The starting design is a nanobody that sits against a largely helical surface of a DUF1311 domain-containing protein from Acinetobacter. All structures and outcomes here are computed predictions, unconfirmed by experiment.

Target sequence: MKKFLLLTLLISGGTWAELPKSKSSCQIQAQQLKFARLVALSSLCDKDENSTYGKSLSALFLKNQNKCKVSREQIDPTDEQVMNAYDELIGLPIEQQRIRCRTADKQIKAHF

Starting nanobody, numbered sequentially along its chain: DVQLVESGGGLVQAGGSLRLSCAASGFTVSDYYTYWGRQAPGKGREWVSGIDESEGSTAYASSVKGRFTISRDNAKNTLYLQMNNLKPEDTALYYCAKMDREWSGGFWRILGYYWGQGTQVTVSS

Co-folded model of the target and the binder:
């Protein structure tokens, strides 16, 4: 109810097609957190650098470096971010872990 | 056999200090990334502090930075966590861990990890 007053000024909004990717997608912490989740998924699913996922991950790092004009070092996730993301994944029920790994390529491609 | 045995936990008043120890066997502690994690009642696991295998560079979770210090004694094959200025929210089961990881295409990939059974830290207000 009260939350709607702050969001409903966008009455057209609420559609997932309008989810913002713009300004927050180039903020360093947002980049690091996104990559922490994707790096953690590579670990859960045993995707090395030669896999389709691994190649997509390297390409996404480069794409975002160029788009946001930042160095690789600036957007690398921290140990805390990666470990916390990994702990969340292994805490999922095993069937959900399997789904995450079966759909990993789709998940990373959604960020392109 | 990789084993990690934590000790040094206990009950302490807020503002107090504790030093946790993690005796490692089955591997050389300086050859691997090792870290302390904790799990508070009703919460998920949280990474607290790590020390890397190369130069021994350290890192800390934002909630403990400036209060906790990770170190290792290679002669004793032991990892330590010095905890100062303890707060009730630091109450948790603290465990140490060994992480196997490899550099893969510009990022670290976790191959697996081992952890001990933990030592309880309880901070009373």
């Amino acid at each position: 109810m009260k939350k709607f007053l702050l969001l409903t000024l966008l009455i057209s909004g609420g559609t997932w097609a309008e989810l913002p990717k713009s300004k927050s997608s180039c903020q360093i912490q947002a980049q690091q957190l996104k990559f922490a989740r994707l790096v953690a998924l590579s670990s859960l699913c045993d995707k090395d650098e030669n896999s389709t996922y691994g190649k997509s991950l390297s390409a996404l790092f480069l794409k975002n470096q160029n788009k946001c004009k930042v160095s690789r070092e600036q957007i690398d996730p921290t140990d805390e971010q990666v470990m916390n993301a990994y702990d969340e994944l292994i805490g999922l029920p095993i069937e959900q872990q399997r789904i995450r790994c079966r759909t990993a390529d789709k998940q990373i491609k959604a960020h392109f | 056999d990789v084993q990690l045995v934590e000790s040094g936990g206990g009950l302490v008043q807020a503002g107090g200090s504790l030093r946790l120890s993690c005796a490692a066997s089955g591997f050389t502690v300086s050859d691997y990334y090792t870290y302390w994690g904790r799990q508070a009642p009703g919460k998920g696991r949280e990474w607290v502090s790590g020390i890397d295998e190369s130069e021994g560079s350290t890192a800390y979770a934002s909630s403990v930075k400036g209060r906790f210090t990770i170190s290792r004694d290679n002669a004793k094959n032991t990892l330590y966590l010095q905890m100062n200025n303890l707060k009730p929210e630091d109450t948790a089961l603290y465990y140490c861990a060994k992480m196997d990881r490899e550099w893969s295409g510009g990022f670290w990939r976790i191959l697996g990890y081992y952890w001990g059974q933990g030592t309880q830290v309880t901070v009373s207000s």

The binder's third loop, CDR3, supplies much of the interface. Its F107 lies against target V39 and L57, its R109 forms a salt bridge with target D46, and its I110 and Y113 rest on target Y86. Binder Y35, W47 and M99 gather around target M83. To either side, binder Y33 hydrogen-bonds to target D79 and binder R45 pairs with target D87. Each variant is made from the running best and compared with it, and all substitutions are in the binder.

Y113S, in CDR3, ranks higher than the starting design and becomes the running best. The tyrosine lies on target Y86 and I90 and hydrogen-bonds to target D87, whereas serine makes no lasting contact. Binder A61 now meets target E80, so removing the ring may let the nanobody settle differently, but the local contacts do not explain the gain.

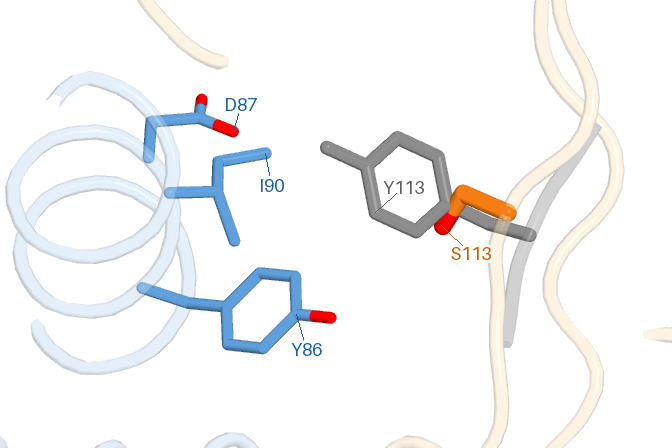
Y113S beside target Y86, D87 and I90, with the old side chain gray, the new one orange and target residues blue. These views use one predicted model apiece and draw its polar contacts as dashes; the text follows the consensus of the predictions, so the two can differ.

W108Y, also in CDR3, is predicted to weaken binding and is dropped. Tryptophan only grazes target V39 and S43. Tyrosine also brushes target D79, V82 and M83 but engages none firmly, so in this setting the smaller ring seems to offer little.

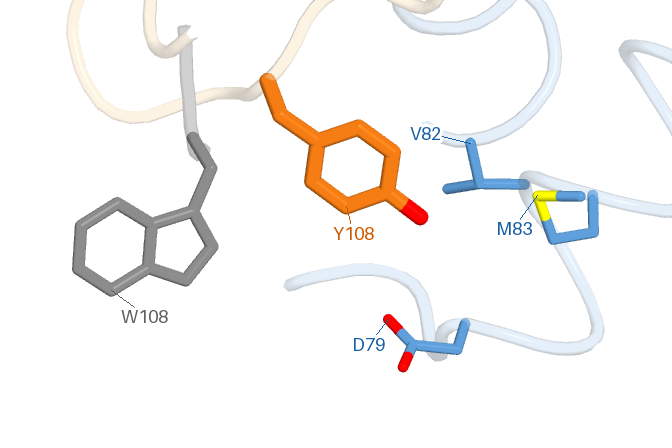
W108Y with target D79, V82 and M83.

F107I + W108I + R109K ranks far lower, and the running best stands. Beforehand, binder F107 contacts hydrophobic target V39, L57 and F61, while binder R109 pairs with target D46 and lies along target S42, S43, K47 and D48. The variant cannot be placed reliably on the target. Losing both rings and the arginine may leave CDR3 poorly anchored, though no single substitution can be blamed.

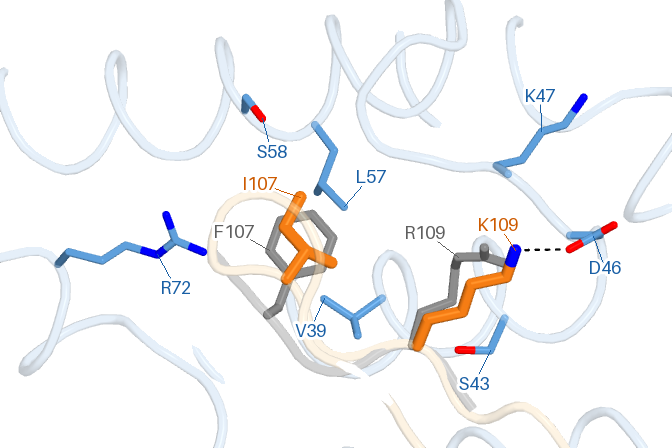
F107I and R109K among target V39, S43, D46, K47 and L57.

With F107L, the modelled interface deteriorates, so phenylalanine stays. Leucine still reaches target L57 and F61, but it loses target V39 and the nanobody shifts. With the loop in its present form, the smaller side chain apparently spans this patch less well.

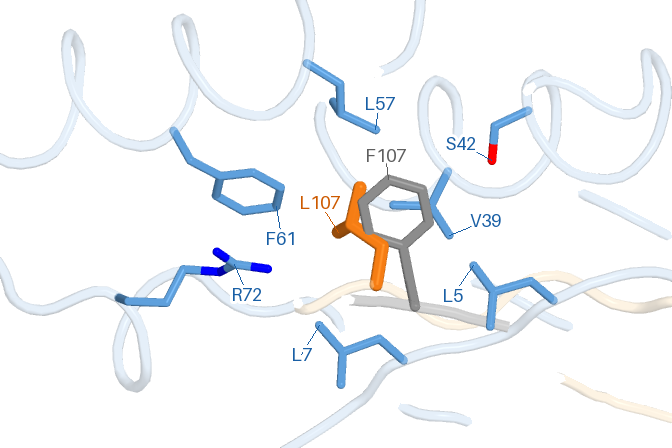
F107L with target V39, S42, L57, F61 and R72.

The CDR3 combination M99R + E102D + I110L is predicted to weaken binding greatly and is discarded. In the running best, M99 rests on target M83, E102 has no persistent partner, and I110 contacts target Y86 while its backbone bonds to target S43. No dependable arrangement emerges for the variant. A charge beside the nonpolar target methionine is a plausible cost, but its effect is not isolated.

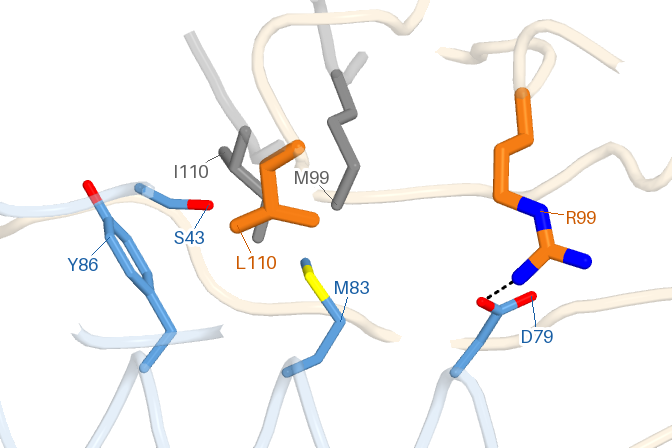
I110L and M99R near target S43, D79, M83 and Y86.

S104R, in CDR3, ranks much lower and is not kept. Serine hydrogen-bonds to the backbone of target E49, in a loop, whereas arginine merely leans on that residue and forms no salt bridge. Binder G105 also loses its backbone bond to target E49, and binder R109 leaves target S42 and S43. The long side chain probably disturbs a close fit between the loops.

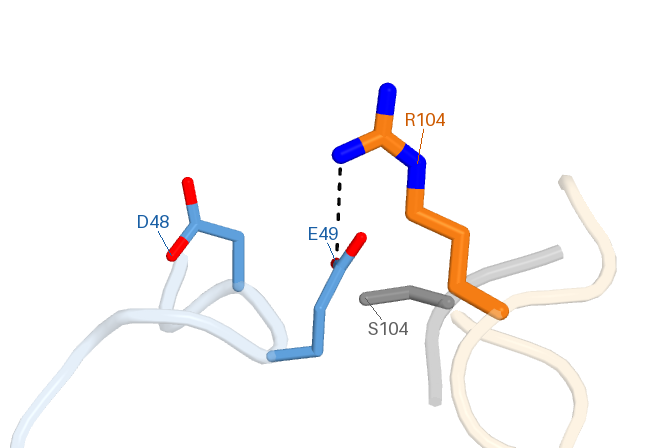
S104R beside target D48 and E49.

S57N, in CDR2, leaves the ranking essentially unchanged, and serine is retained. Neither side chain holds a contact with the target, as might be expected of a mild polar exchange away from the interface.

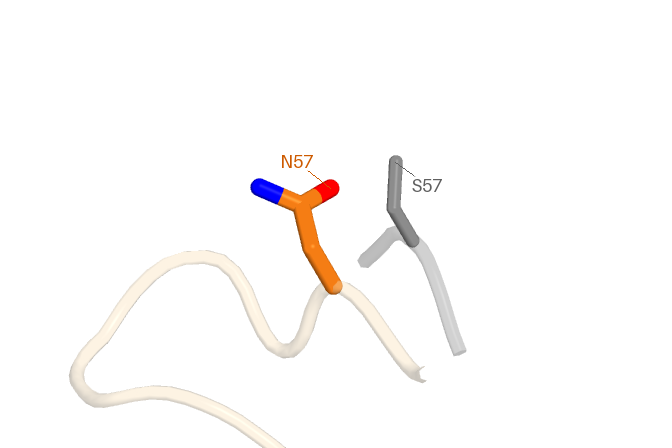
S57N, with no target residue near enough to be drawn.

With M99V + W108Y + S113M, the modelled interface improves, and all three substitutions are carried forward. Valine keeps the contact with target M83, and methionine at 113 reaches target Y86, which serine does not. Binder Y108 now hydrogen-bonds to target D79 and nestles against target V82 and M83. Elsewhere, binder Y33 settles on target D79 and M83 and binder R45 gains a salt bridge to target D87, while binder W47 leaves target D79 and binder A61 and S62 leave target E80. Since W108Y alone ranks lower, the tyrosine's fit appears to depend on its companions.

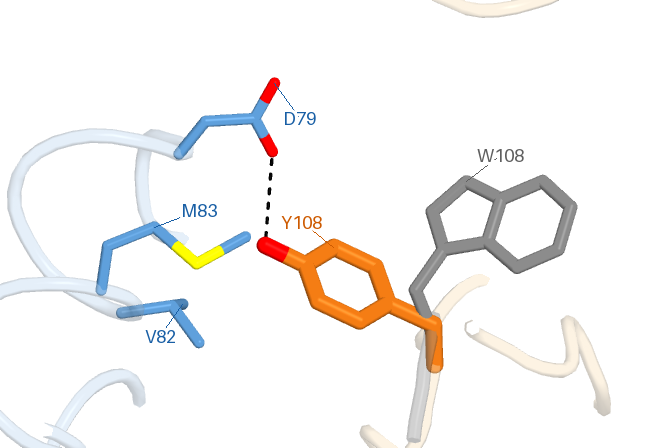
W108Y shown against target D79, V82 and M83.

Y108I ranks far below this new running best and is dropped. The hydrogen bond to target D79 and the packing on target V82 and M83 give way to glancing contact with target V39 and S43. The nanobody shifts, and new contacts from binder S104 and F107 do not compensate. A short, branched side chain probably cannot cover the surface that the ring does.

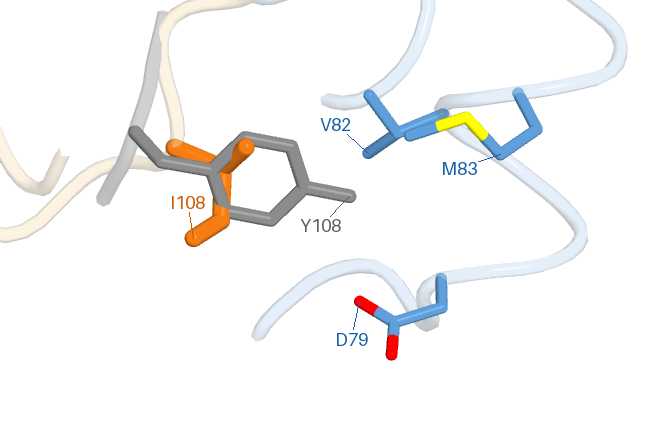
Y108I with target D79, V82 and M83.

Y35K, in CDR1, is predicted to weaken binding sharply, so tyrosine remains. Lysine trades packing on target M83 for a salt bridge with target D87, and binder R45 loses its own bridge to that aspartate. Binder Y108 also loses its bond to target D79, and binder I110 its packing on target S43. The new charge seems to displace an existing partner while giving up useful nonpolar contact.

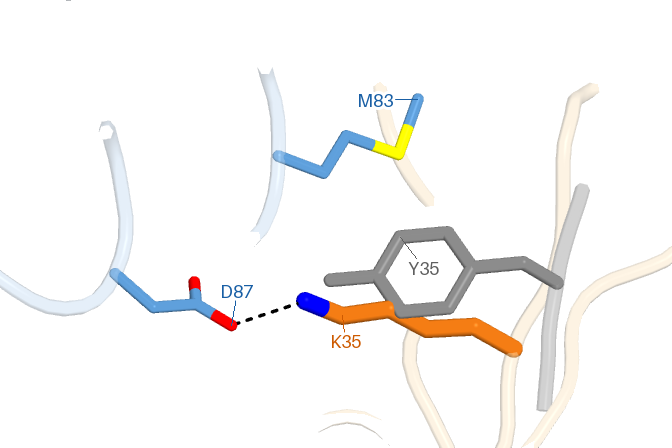
Y35K near target M83 and D87.

Y33R + Y108I + I110L falls far down the ranking and is set aside. All three original side chains touch target M83, and the variant finds no convincing position on the target. Y108I is already very costly alone, so the roles of the other two remain uncertain.

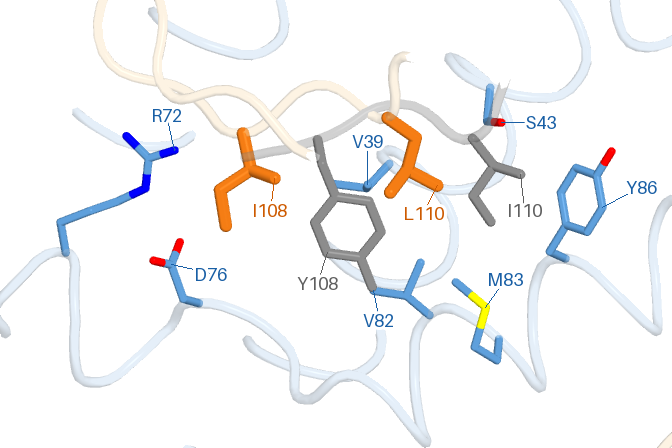
Y108I and I110L among target V39, S43, V82, M83 and Y86.

With Y33F, in CDR1, the modelled interface deteriorates severely, and tyrosine stays. Phenylalanine lies on target D79 and M83 just as tyrosine does, although binder R45 loses its salt bridge to target D87. Only a hydroxyl is removed. It may suit the acidic surroundings, but the contacts do not account for so large an effect.

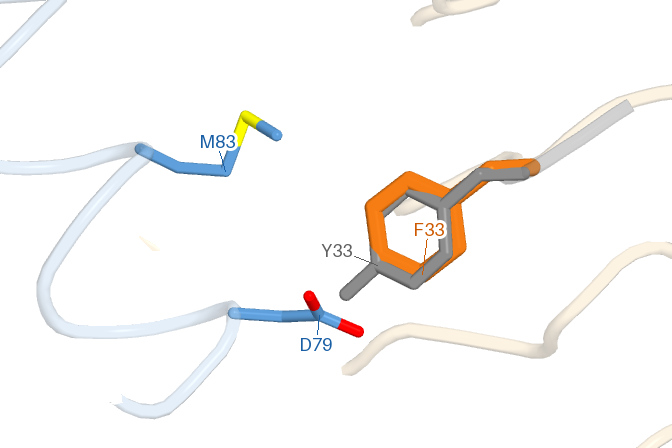
Y33F beside target D79 and M83.

V99L ranks much lower and is rejected. Both side chains touch target M83, but with leucine the neighbours rearrange. Binder Y33 leaves that methionine and hydrogen-bonds to target D79, binder Y108 loses its bond to the same aspartate, and binder D52 comes close to it, bringing negative charges together. Leucine branches farther from the backbone than valine and may crowd this cluster in a way that flexible methionine need not.

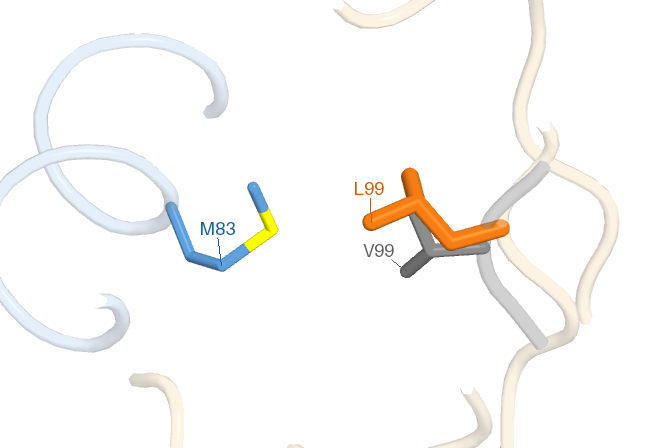
V99L next to target M83.

F107L, tried on the present running best, is predicted to strengthen binding and is carried forward. Here phenylalanine contacts only target L57, whereas leucine fits among target E49, G54, L57 and F61. Binder R109 gains contact with target S43. Binder Y108 gains target V39 while giving up target M83 and its bond to target D79, so that bond appears dispensable. The same substitution ranks lower before positions 99, 108 and 113 change, and one possible reason for the reversal is that Y108 can now cover target V39, which leucine leaves free.

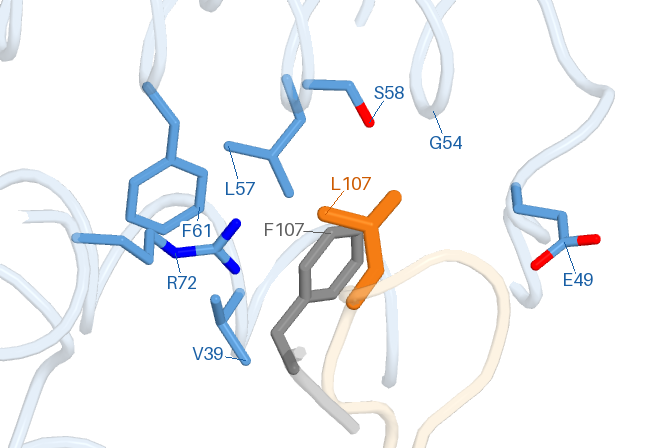
F107L among target V39, E49, G54, L57 and F61.

G106R + R109Q + I110S ranks far lower, leaving the running best in place. Beforehand, the backbone of binder G106 bonds to target R72, binder R109 pairs with target D46, and binder I110 lies on target S43, M83 and Y86. The variant's placement is too uncertain to read. Putting arginine near a target arginine, removing a paired charge and losing a hydrophobic side chain could each contribute.

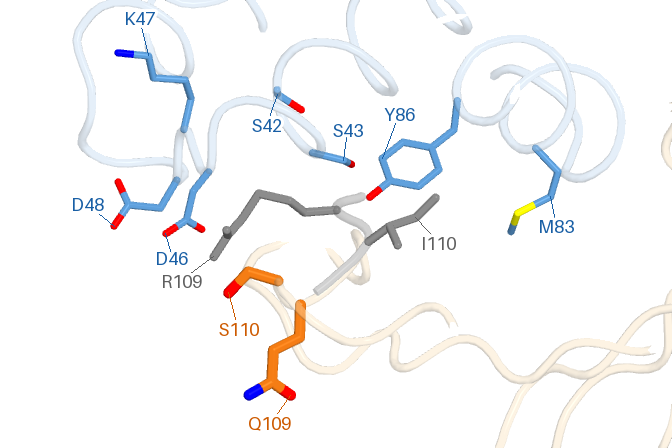
I110S and R109Q, overlaid on the earlier design's pose, with target S43, D46, M83 and Y86.

Y33M + G105Y + R109K is predicted to weaken binding substantially and is discarded. Methionine keeps the contacts with target D79 and M83, and the new tyrosine rests on target E49, which glycine only skims. Lysine preserves the salt bridge to target D46 but loses target S42 and D48, while binder L107 leaves target G54. Keeping the charge pair does not rescue the combination, and the cost cannot be assigned to one substitution.

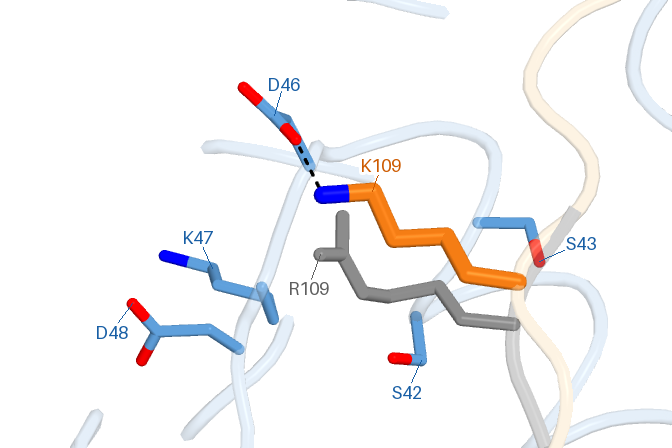
R109K with target S42, S43, D46, K47 and D48.

Y33L makes the modelled interface deteriorate greatly and is not adopted. Leucine still touches target D79 but no longer reaches target M83. Since phenylalanine keeps both contacts and also fares badly, this position seems to favor the ring and hydroxyl together.

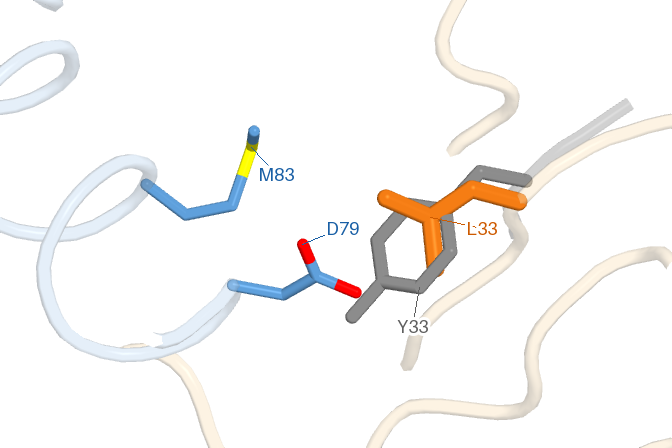
Y33L near target D79 and M83.

Y108R ranks far lower, so tyrosine is retained. Its ring sits on target V39 and V82, whereas arginine scarcely reaches V39 and forms no salt bridge with target D79. Binder L107 also loses target E49 and G54, and the hydrogen bond from binder S104 moves to the backbone of target E49. A flexible, charged side chain is probably a poor match for the two valines.

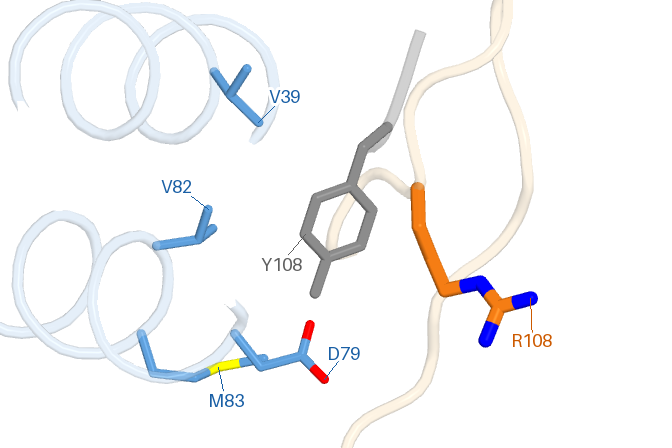
Y108R with target V39, D79, V82 and M83.

The best design overall carries M99V + F107L + W108Y + Y113M relative to the start. It ranks far higher than the starting nanobody, and its interface is predicted with confidence.

Final sequence: DVQLVESGGGLVQAGGSLRLSCAASGFTVSDYYTYWGRQAPGKGREWVSGIDESEGSTAYASSVKGRFTISRDNAKNTLYLQMNNLKPEDTALYYCAKVDREWSGGLYRILGMYWGQGTQVTVSS

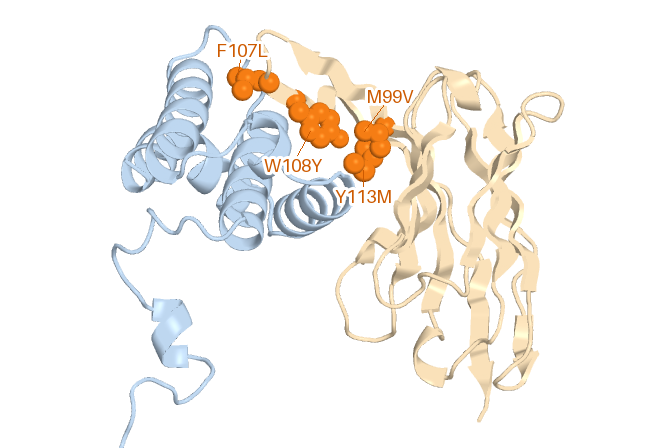
The final complex, with the target pale blue, the binder pale orange and the side chains that differ from the start as orange spheres.

Against this target, the predictions favor a binder that surrounds target M83 with aromatic and nonpolar side chains, here Y33, Y35, W47, V99 and I110. Shape matters closely in this cluster: tyrosine is preferred to phenylalanine or leucine at 33, and valine to leucine at 99. Binder Y108 covers target V39 and V82, while binder M113 and W115 extend the packing to target Y86 and I90. Leucine at binder position 107 suits the patch around target L57 and F61, but is favored only once V99, Y108 and M113 are in place.

Around this core, the favored design keeps a small hydrogen-bonding serine at 104 for target E49 and a glycine at 106 whose backbone meets target R72. Binder R109 and R101 pair with target D46 and D79, respectively, although neither arginine is tested alone. The predictions argue against adding positive charges at binder positions 35, 104 or 108 merely because acidic target residues lie nearby, and against giving up the rings at 33, 35 and 108. They also favor retesting a substitution after its neighbours change, since its effect can reverse.